The starting design is a 71-residue minibinder that lays its first and third helices against a largely helical face of pectinesterase inhibitor 12, from Brassicaceae.

Target: MKFLVSLVIFSLFLNGFATAQTLIQDSCKKAFAKDPQLSYDFCVNSLTQDPQSKAATTLESLVLASTKTAAAKITNLKGIVAQDLKDQRYQDIVEDLKLCLGFYNDANDDLTTALANIKSRDYQGANINLSAALDVPGNCEDDFKEAKKTSPITNENSILFKTILIPLAFTNML

Starting design: SKRAAIYKEYRKLLQEIYQIIKSGDPNAKEKAKEYADKKIEEFRKEKGFDSEEELKLLKRMKEKLLKHIDQ

Predicted complex (target, then binder):
């Protein structure tokens, strides 16, 4: 009895783990083949560091988990901008930082709607909302470029773009 | 700012053209393109956008909307 139960529990654990690893690698490989703008290494590393993505057993659940990861990135970036707004070094770009904060709030709404779309299997709706969110880091950086100002958040915006591109690319595979 | 206003309008139009496409009308794509053209011109006039830079941003918005319509 104890030996049989241990073998079944061990087998279920290994199968779930192996399935999740294969799903992430296969999904990132297919997404890279369709859009080389998506980095395979970034895709795999980002998803394997996230417990929900590691536990995913379907592409749909992987899209949900990666969309939530993108939302968490926006929350973190809003915190960084809030700190930068208190930094005396950035007094000349306060309005530019506030503009980016507005874009990040819009992206939060877009990602929230995309999550609802995915859960209702409205993948076209999810694509539209993820695409809108994907524009945000570029819109923020373009504002700094037009003002001929140095953005203090260029690296964070680059990471945010790459992070949103993952669930967008996967949604297009559903 | 003009960039923020354009992004808000783009997000609104994305939802509206998606509803047209979702309707199942055999002419939905053509109707969505006509709707987008009309709404972008109305928005341009409402905001008073007429500079070369502003018109370029509106053209980019239109191109993105058309890409979604054509899928």

Helix 1 runs from R3, beside the target's D142 and E146, to Y18, near its D122, while helix 3 adds salt bridges from R60 and K64. Residues cited as 99 or higher belong to the target, and the rest to the binder. All structures here are computed, and so is every verdict on binding; nothing is measured.

L14, in binder helix 1, packs against the target's I128. What happens to binding with L14K?

Result: Predicted binding deteriorates, and the starting design stays. Lysine keeps the I128 contact, reaches A132 and hydrogen-bonds to N129, but binder R11 loses its salt bridge to D106. A charge beside hydrophobic I128 may cost more than the hydrogen bond repays.

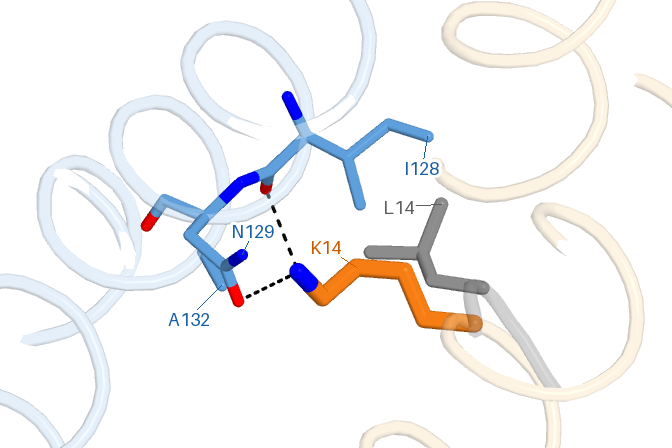
L14K near target I128, N129 and A132, with the old side chain gray, the new one orange and target residues blue. These views use one predicted model apiece and draw its polar contacts as dashes; some don't hold up in repeat predictions, and the text doesn't count them.

R60, in helix 3, forms a salt bridge with the target's D142. Is R60K a good or bad idea for binding?

Result: Neither, really. Predicted binding holds steady, and the mutation is not kept. Lysine finds no lasting partner, which suggests that this bridge contributes little.

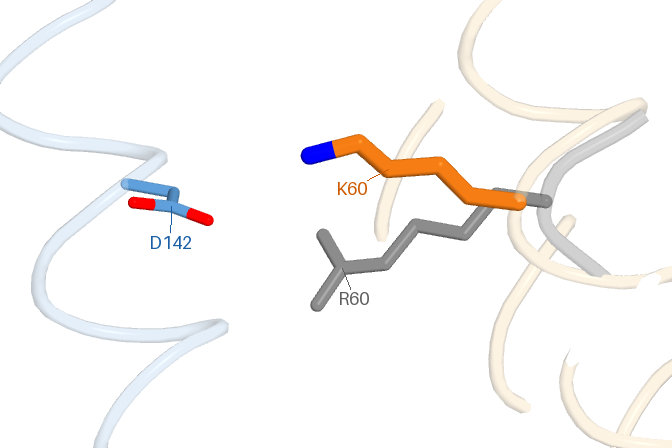
R60K beside target D142.

R11, in helix 1, lies against the target's D106 and D110 and forms salt bridges with both. Does R11Y improve binding?

Result: No, it is predicted to make binding worse and is dropped. Tyrosine touches A132 and hydrogen-bonds to N139, and binder K22 gains a bridge to D122. These gains apparently cannot replace a positive charge between the aspartates.

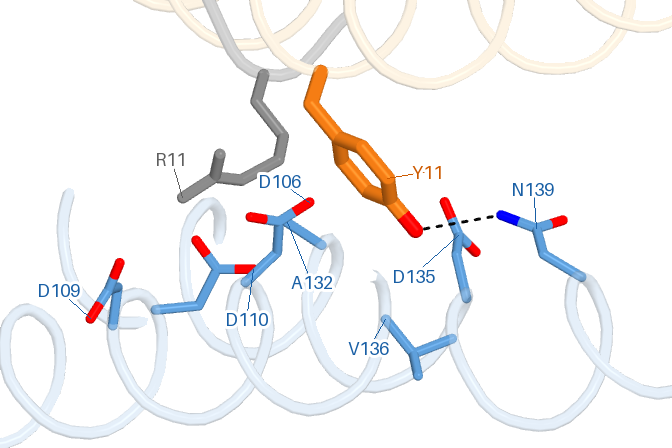
R11Y with target D106, D110, A132 and N139.

Y7 rests on the target's F103, D106, A132 and V136, hydrogen-bonding to D110 and the A132 backbone. L14 touches I128, and E53, in helix 3, sits near the like-charged E146. True or false: Y7S, L14I and E53K together would favor binding.

Result: True, by a large predicted margin, and this becomes the best design so far. S7 only grazes F103 and N139, I14 keeps the I128 contact, and K53 pairs with E146. Binder R11 and Y18 gain hydrogen bonds to the backbones of A132 and G125, respectively, while R60 loses its bridge. Relieving charge repulsion and making room for R11 are both plausible explanations, but no mutation can be credited alone.

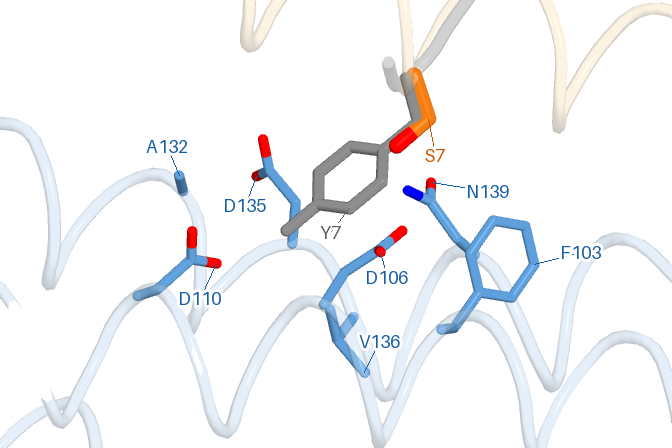
Y7S with target F103, D106, D110, A132, V136 and N139.

H68, late in helix 3, contacts the target's I128 and hydrogen-bonds to S131. Would you expect H68M to help the binder engage?

Result: Yes, the prediction says it should, and M68 is carried forward. Methionine gives up the hydrogen bond but stays on I128, which probably suits its flexible, nonpolar chain. Binder S7 now packs on F103 and hydrogen-bonds to D106, although R3 leaves D142 and R11 packs less closely on A132.

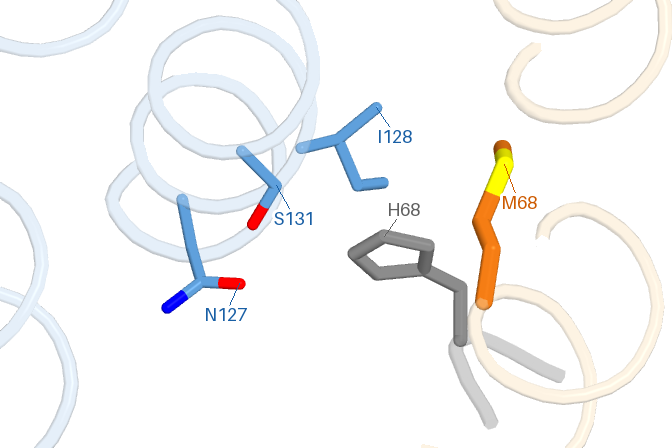
H68M near target N127, I128 and S131.

A4, early in helix 1, only brushes the target's L99 and F103. After A4V, does the binder bind more or less avidly?

Result: Much less avidly, by prediction, so A4 stays. Valine gains packing on L99, and the contacts do not explain the loss. Its branching next to the backbone may fit poorly at this point in the helix.

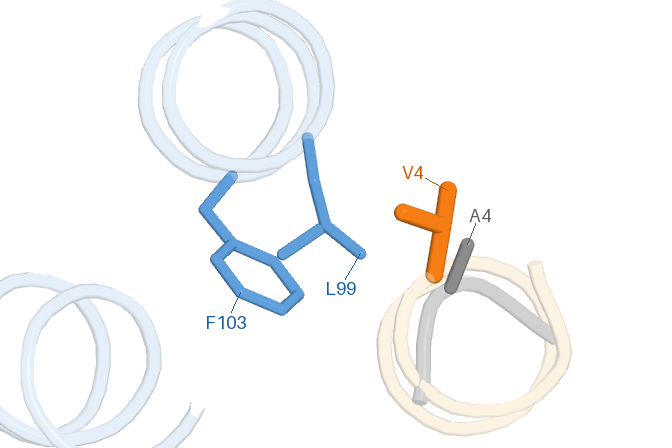
A4V beside target L99 and F103.

S7 contacts the target's F103 and D106, K8 pairs with D106, I14 touches I128, and K53 now has no stable partner. What happens to binding with S7Y, K8R, I14L and K53V?

Result: Predicted binding deteriorates sharply, and the candidate is set aside. Y7 regains its broad contacts, R8 keeps the D106 bridge, L14 stays on I128, and V53 holds nothing. However, binder Y10 loses its packing on A132, and R11 loses its packing on D110 and its bond to the A132 backbone. Tyrosine may crowd these neighbors, though the other mutations could share the blame.

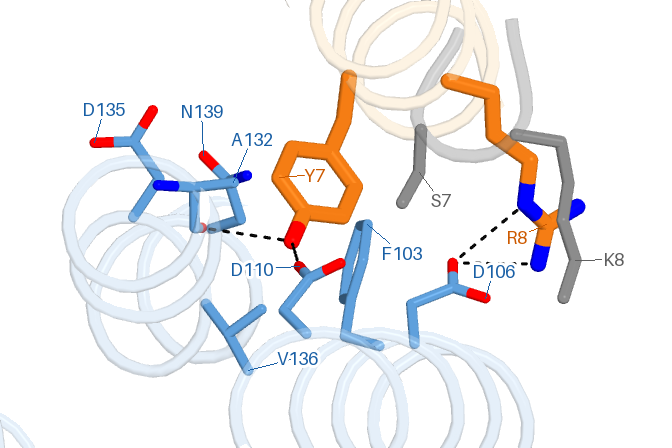
S7Y and K8R with target F103, D106, D110, A132 and V136.

R3 pairs with the target's E146, R11 with D110, and K64 with D135. Y18 covers D122, Q124, G125 and I128. Are R3N, R11M, Y18S and K64V together a good or bad idea?

Result: A bad idea; predicted binding drops steeply, and none is kept. The model cannot place this candidate reliably, so its contacts are unknown. Removing the positive charges and the aromatic ring together probably leaves too little to anchor it.

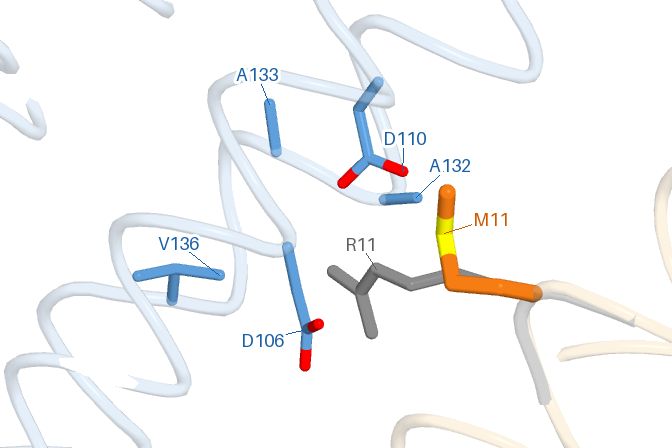
R11M, overlaid on the earlier design's pose, near target D106, D110 and A132.

R3 pairs with the target's E146, S7 contacts F103 and D106, Y10 rests on A132, and Q71, at the binder's tail, hydrogen-bonds to N127. Does combining R3Q, S7E, Y10W and Q71D improve binding?

Result: No, predicted binding is far worse, and the candidate is discarded. Q3 lies against D142, E7 touches F103 and hydrogen-bonds to N139, W10 shifts to D135, and D71 scarcely reaches N127 and N172. The set makes the binder more negative against an acidic surface, a likely but unisolated cause.

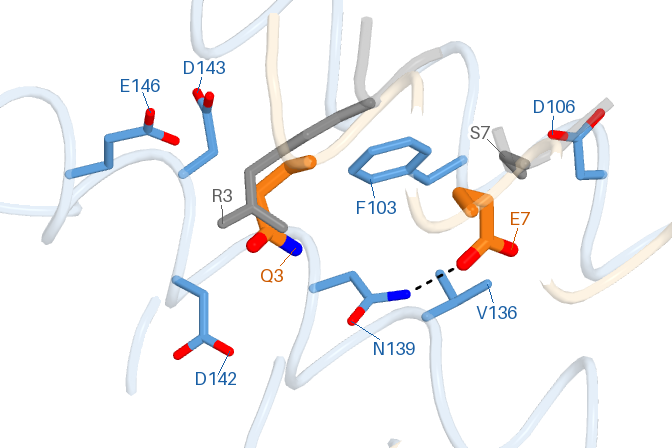
R3Q and S7E with target F103, D106, N139, D142 and E146.

M61, in helix 3, has no consistent contact with the target. True or false: M61Y would favor binding.

Result: False; it is predicted to disfavor binding strongly, so M61 stays. Tyrosine hydrogen-bonds to N139 and binder R3 recovers D142, but S7 loses F103 and D106, and Y10 loses A132. The bulky ring may nudge helix 1 out of place.

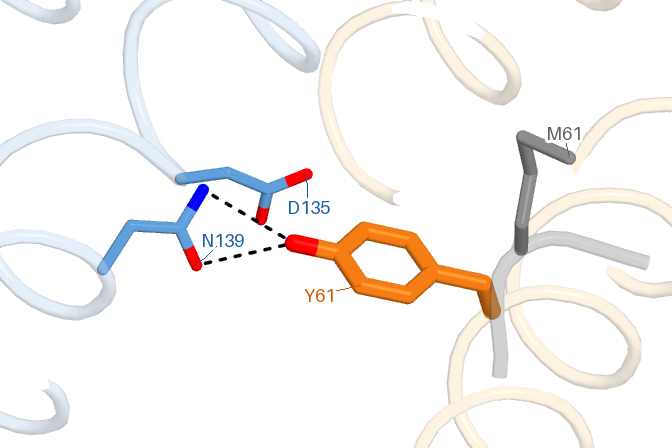
M61Y near target D135 and N139.

L57, also in helix 3, makes no lasting contact with the target. Would you expect L57F to help engagement?

Result: No, predicted engagement seems unaffected, and L57 stays for now. The ring only skims E146, apparently adding little useful packing.

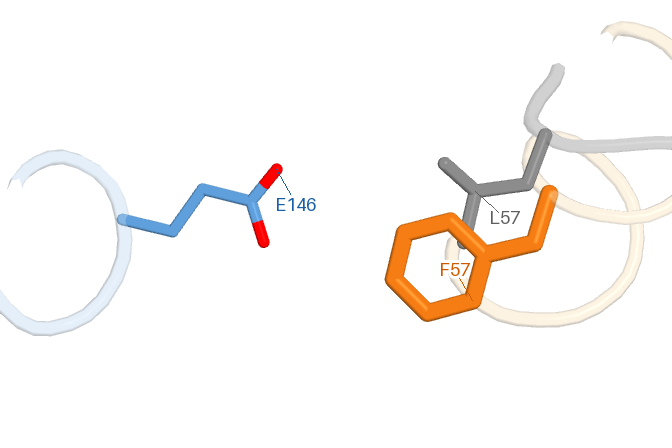
L57F near target E146.

R3 and R11 pair with the target's E146 and D110, respectively, S7 hydrogen-bonds to D106, and Y18 to D122 and the G125 backbone. After R3Q, S7P, R11Y and Y18N, does the binder bind more or less avidly?

Result: Far less avidly, the model suggests, and the candidate is rejected. No dependable binding arrangement emerges. R11Y is already unfavorable alone in the starting design, and proline may distort helix 1, but their shares here are unknown.

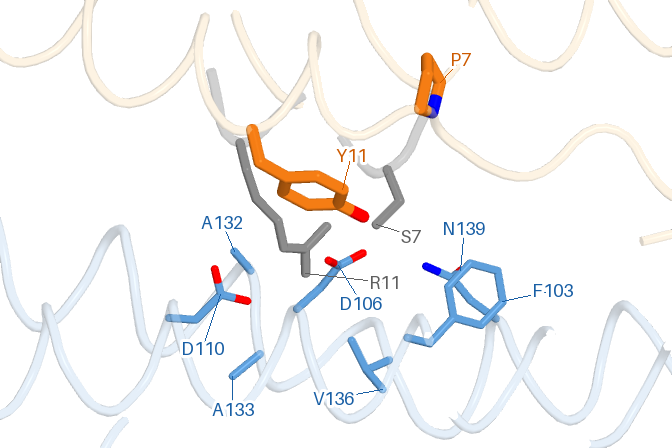
R11Y and S7P, overlaid on the earlier design's pose, with target F103, D106, D110 and A132.

S7, Y18 and Q71 hydrogen-bond to the target's D106, D122 and N127, respectively, and K64 pairs with D135. What happens to binding with S7D, Y18F, K64R and Q71R?

Result: Predicted binding deteriorates greatly, and nothing is carried forward. The candidate's placement is too uncertain to read contacts from. Aspartate could repel D106, and phenylalanine lacks tyrosine's hydrogen-bonding hydroxyl, though neither is tested alone.

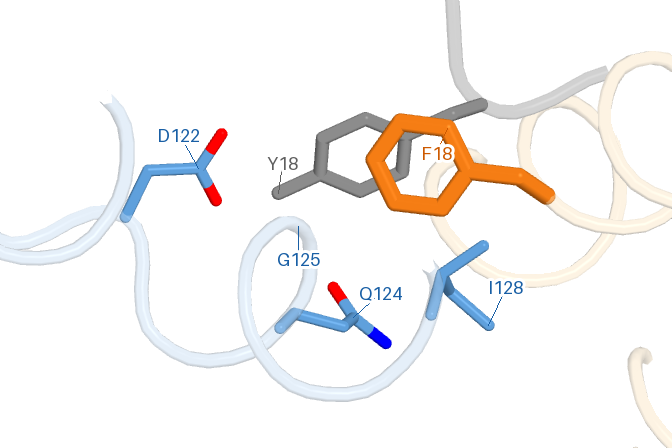
Y18F with target D122, Q124, G125 and I128.

R3 pairs with the target's E146, A4 brushes L99 and F103, and neither L57 nor R60 has a firm partner. Are R3L, A4L, L57F and R60K together a good or bad idea?

Result: A good idea; predicted affinity rises, making this the best design so far. L3 packs on L99, L4 on L99, G102 and F103, and F57 on F103 and N139, while K60 hydrogen-bonds to N139. Binder K53 gains a bridge to D143 and K64 a hydrogen bond to S131, though Q71 loses N127.

The nonpolar side chains plausibly work as a cluster, since L57F and R60K are each neutral alone in earlier designs. Leucine also suits a helix better than valine, which may explain the contrast with A4V.

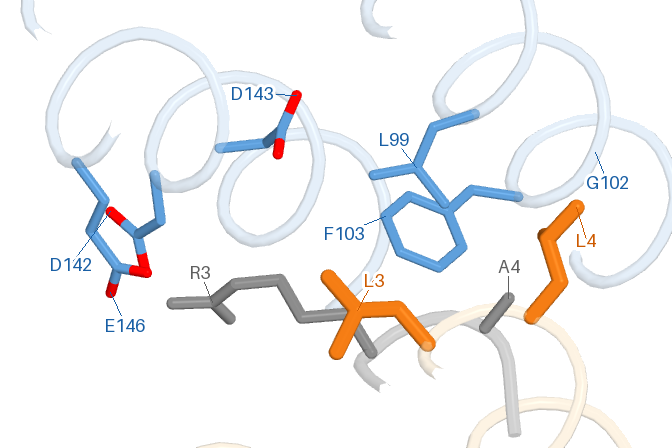
R3L and A4L with target L99, G102, F103, D142 and E146.

K8 pairs with the target's D106, and K56, in helix 3, just reaches E146. K64 pairs with D135 and hydrogen-bonds to S131. Does combining K8Y, K56R and K64Q improve binding?

Result: No, predicted binding worsens, and the mutations are dropped. R56 forms a bridge to E146, but Y8 has no stable contact and Q64 only grazes D135. The lost lysine interactions probably outweigh the gain.

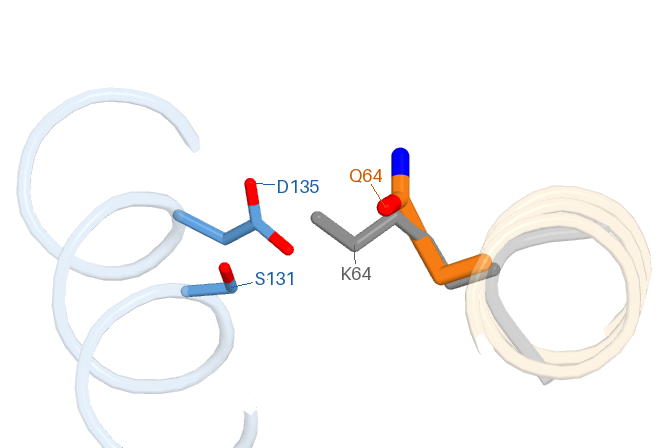
K64Q beside target S131 and D135.

The best design overall carries R3L, A4L, Y7S, L14I, E53K, L57F, R60K and H68M. It has a confidently modelled interface and is predicted to bind far better than the start.

Final design: SKLLAISKEYRKLIQEIYQIIKSGDPNAKEKAKEYADKKIEEFRKEKGFDSEKELKFLKKMKEKLLKMIDQ

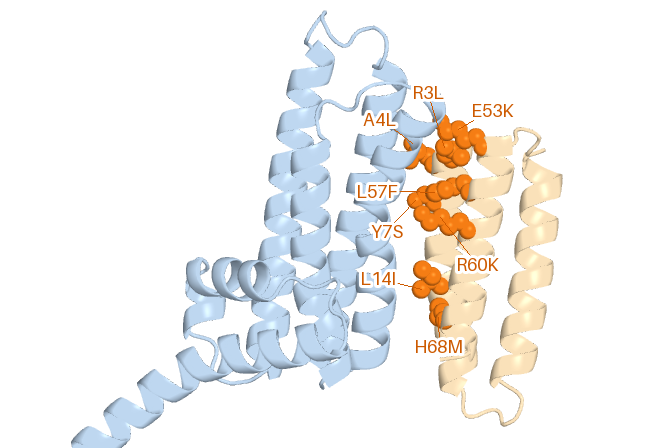
The whole final complex, with the target pale blue, the binder pale orange and side chains that differ from the start as orange spheres.

The predictions favor a binder that meets this target's acids with positive charge and covers its hydrophobic patches. Arginine at binder position 11, facing D106 and D110, has direct support. Lysines at 8, 53 and 64, facing D106, D143 and D135, fit the pattern but are tested only in groups. The same caution applies to tyrosine at 10, on A132, and at 18, by D122 and G125.

The target's L99 and F103 appear to suit leucines at binder positions 3 and 4 together with phenylalanine at 57. Its I128 favors methionine at 68, and a nonpolar residue over lysine at 14. At 7, the better designs carry a small serine.

The predictions argue against valine at 4, tyrosine at 11 or 61 and, less certainly, added negative charge or proline in helix 1. A new contact appears to be a poor trade when it unseats the ones around it.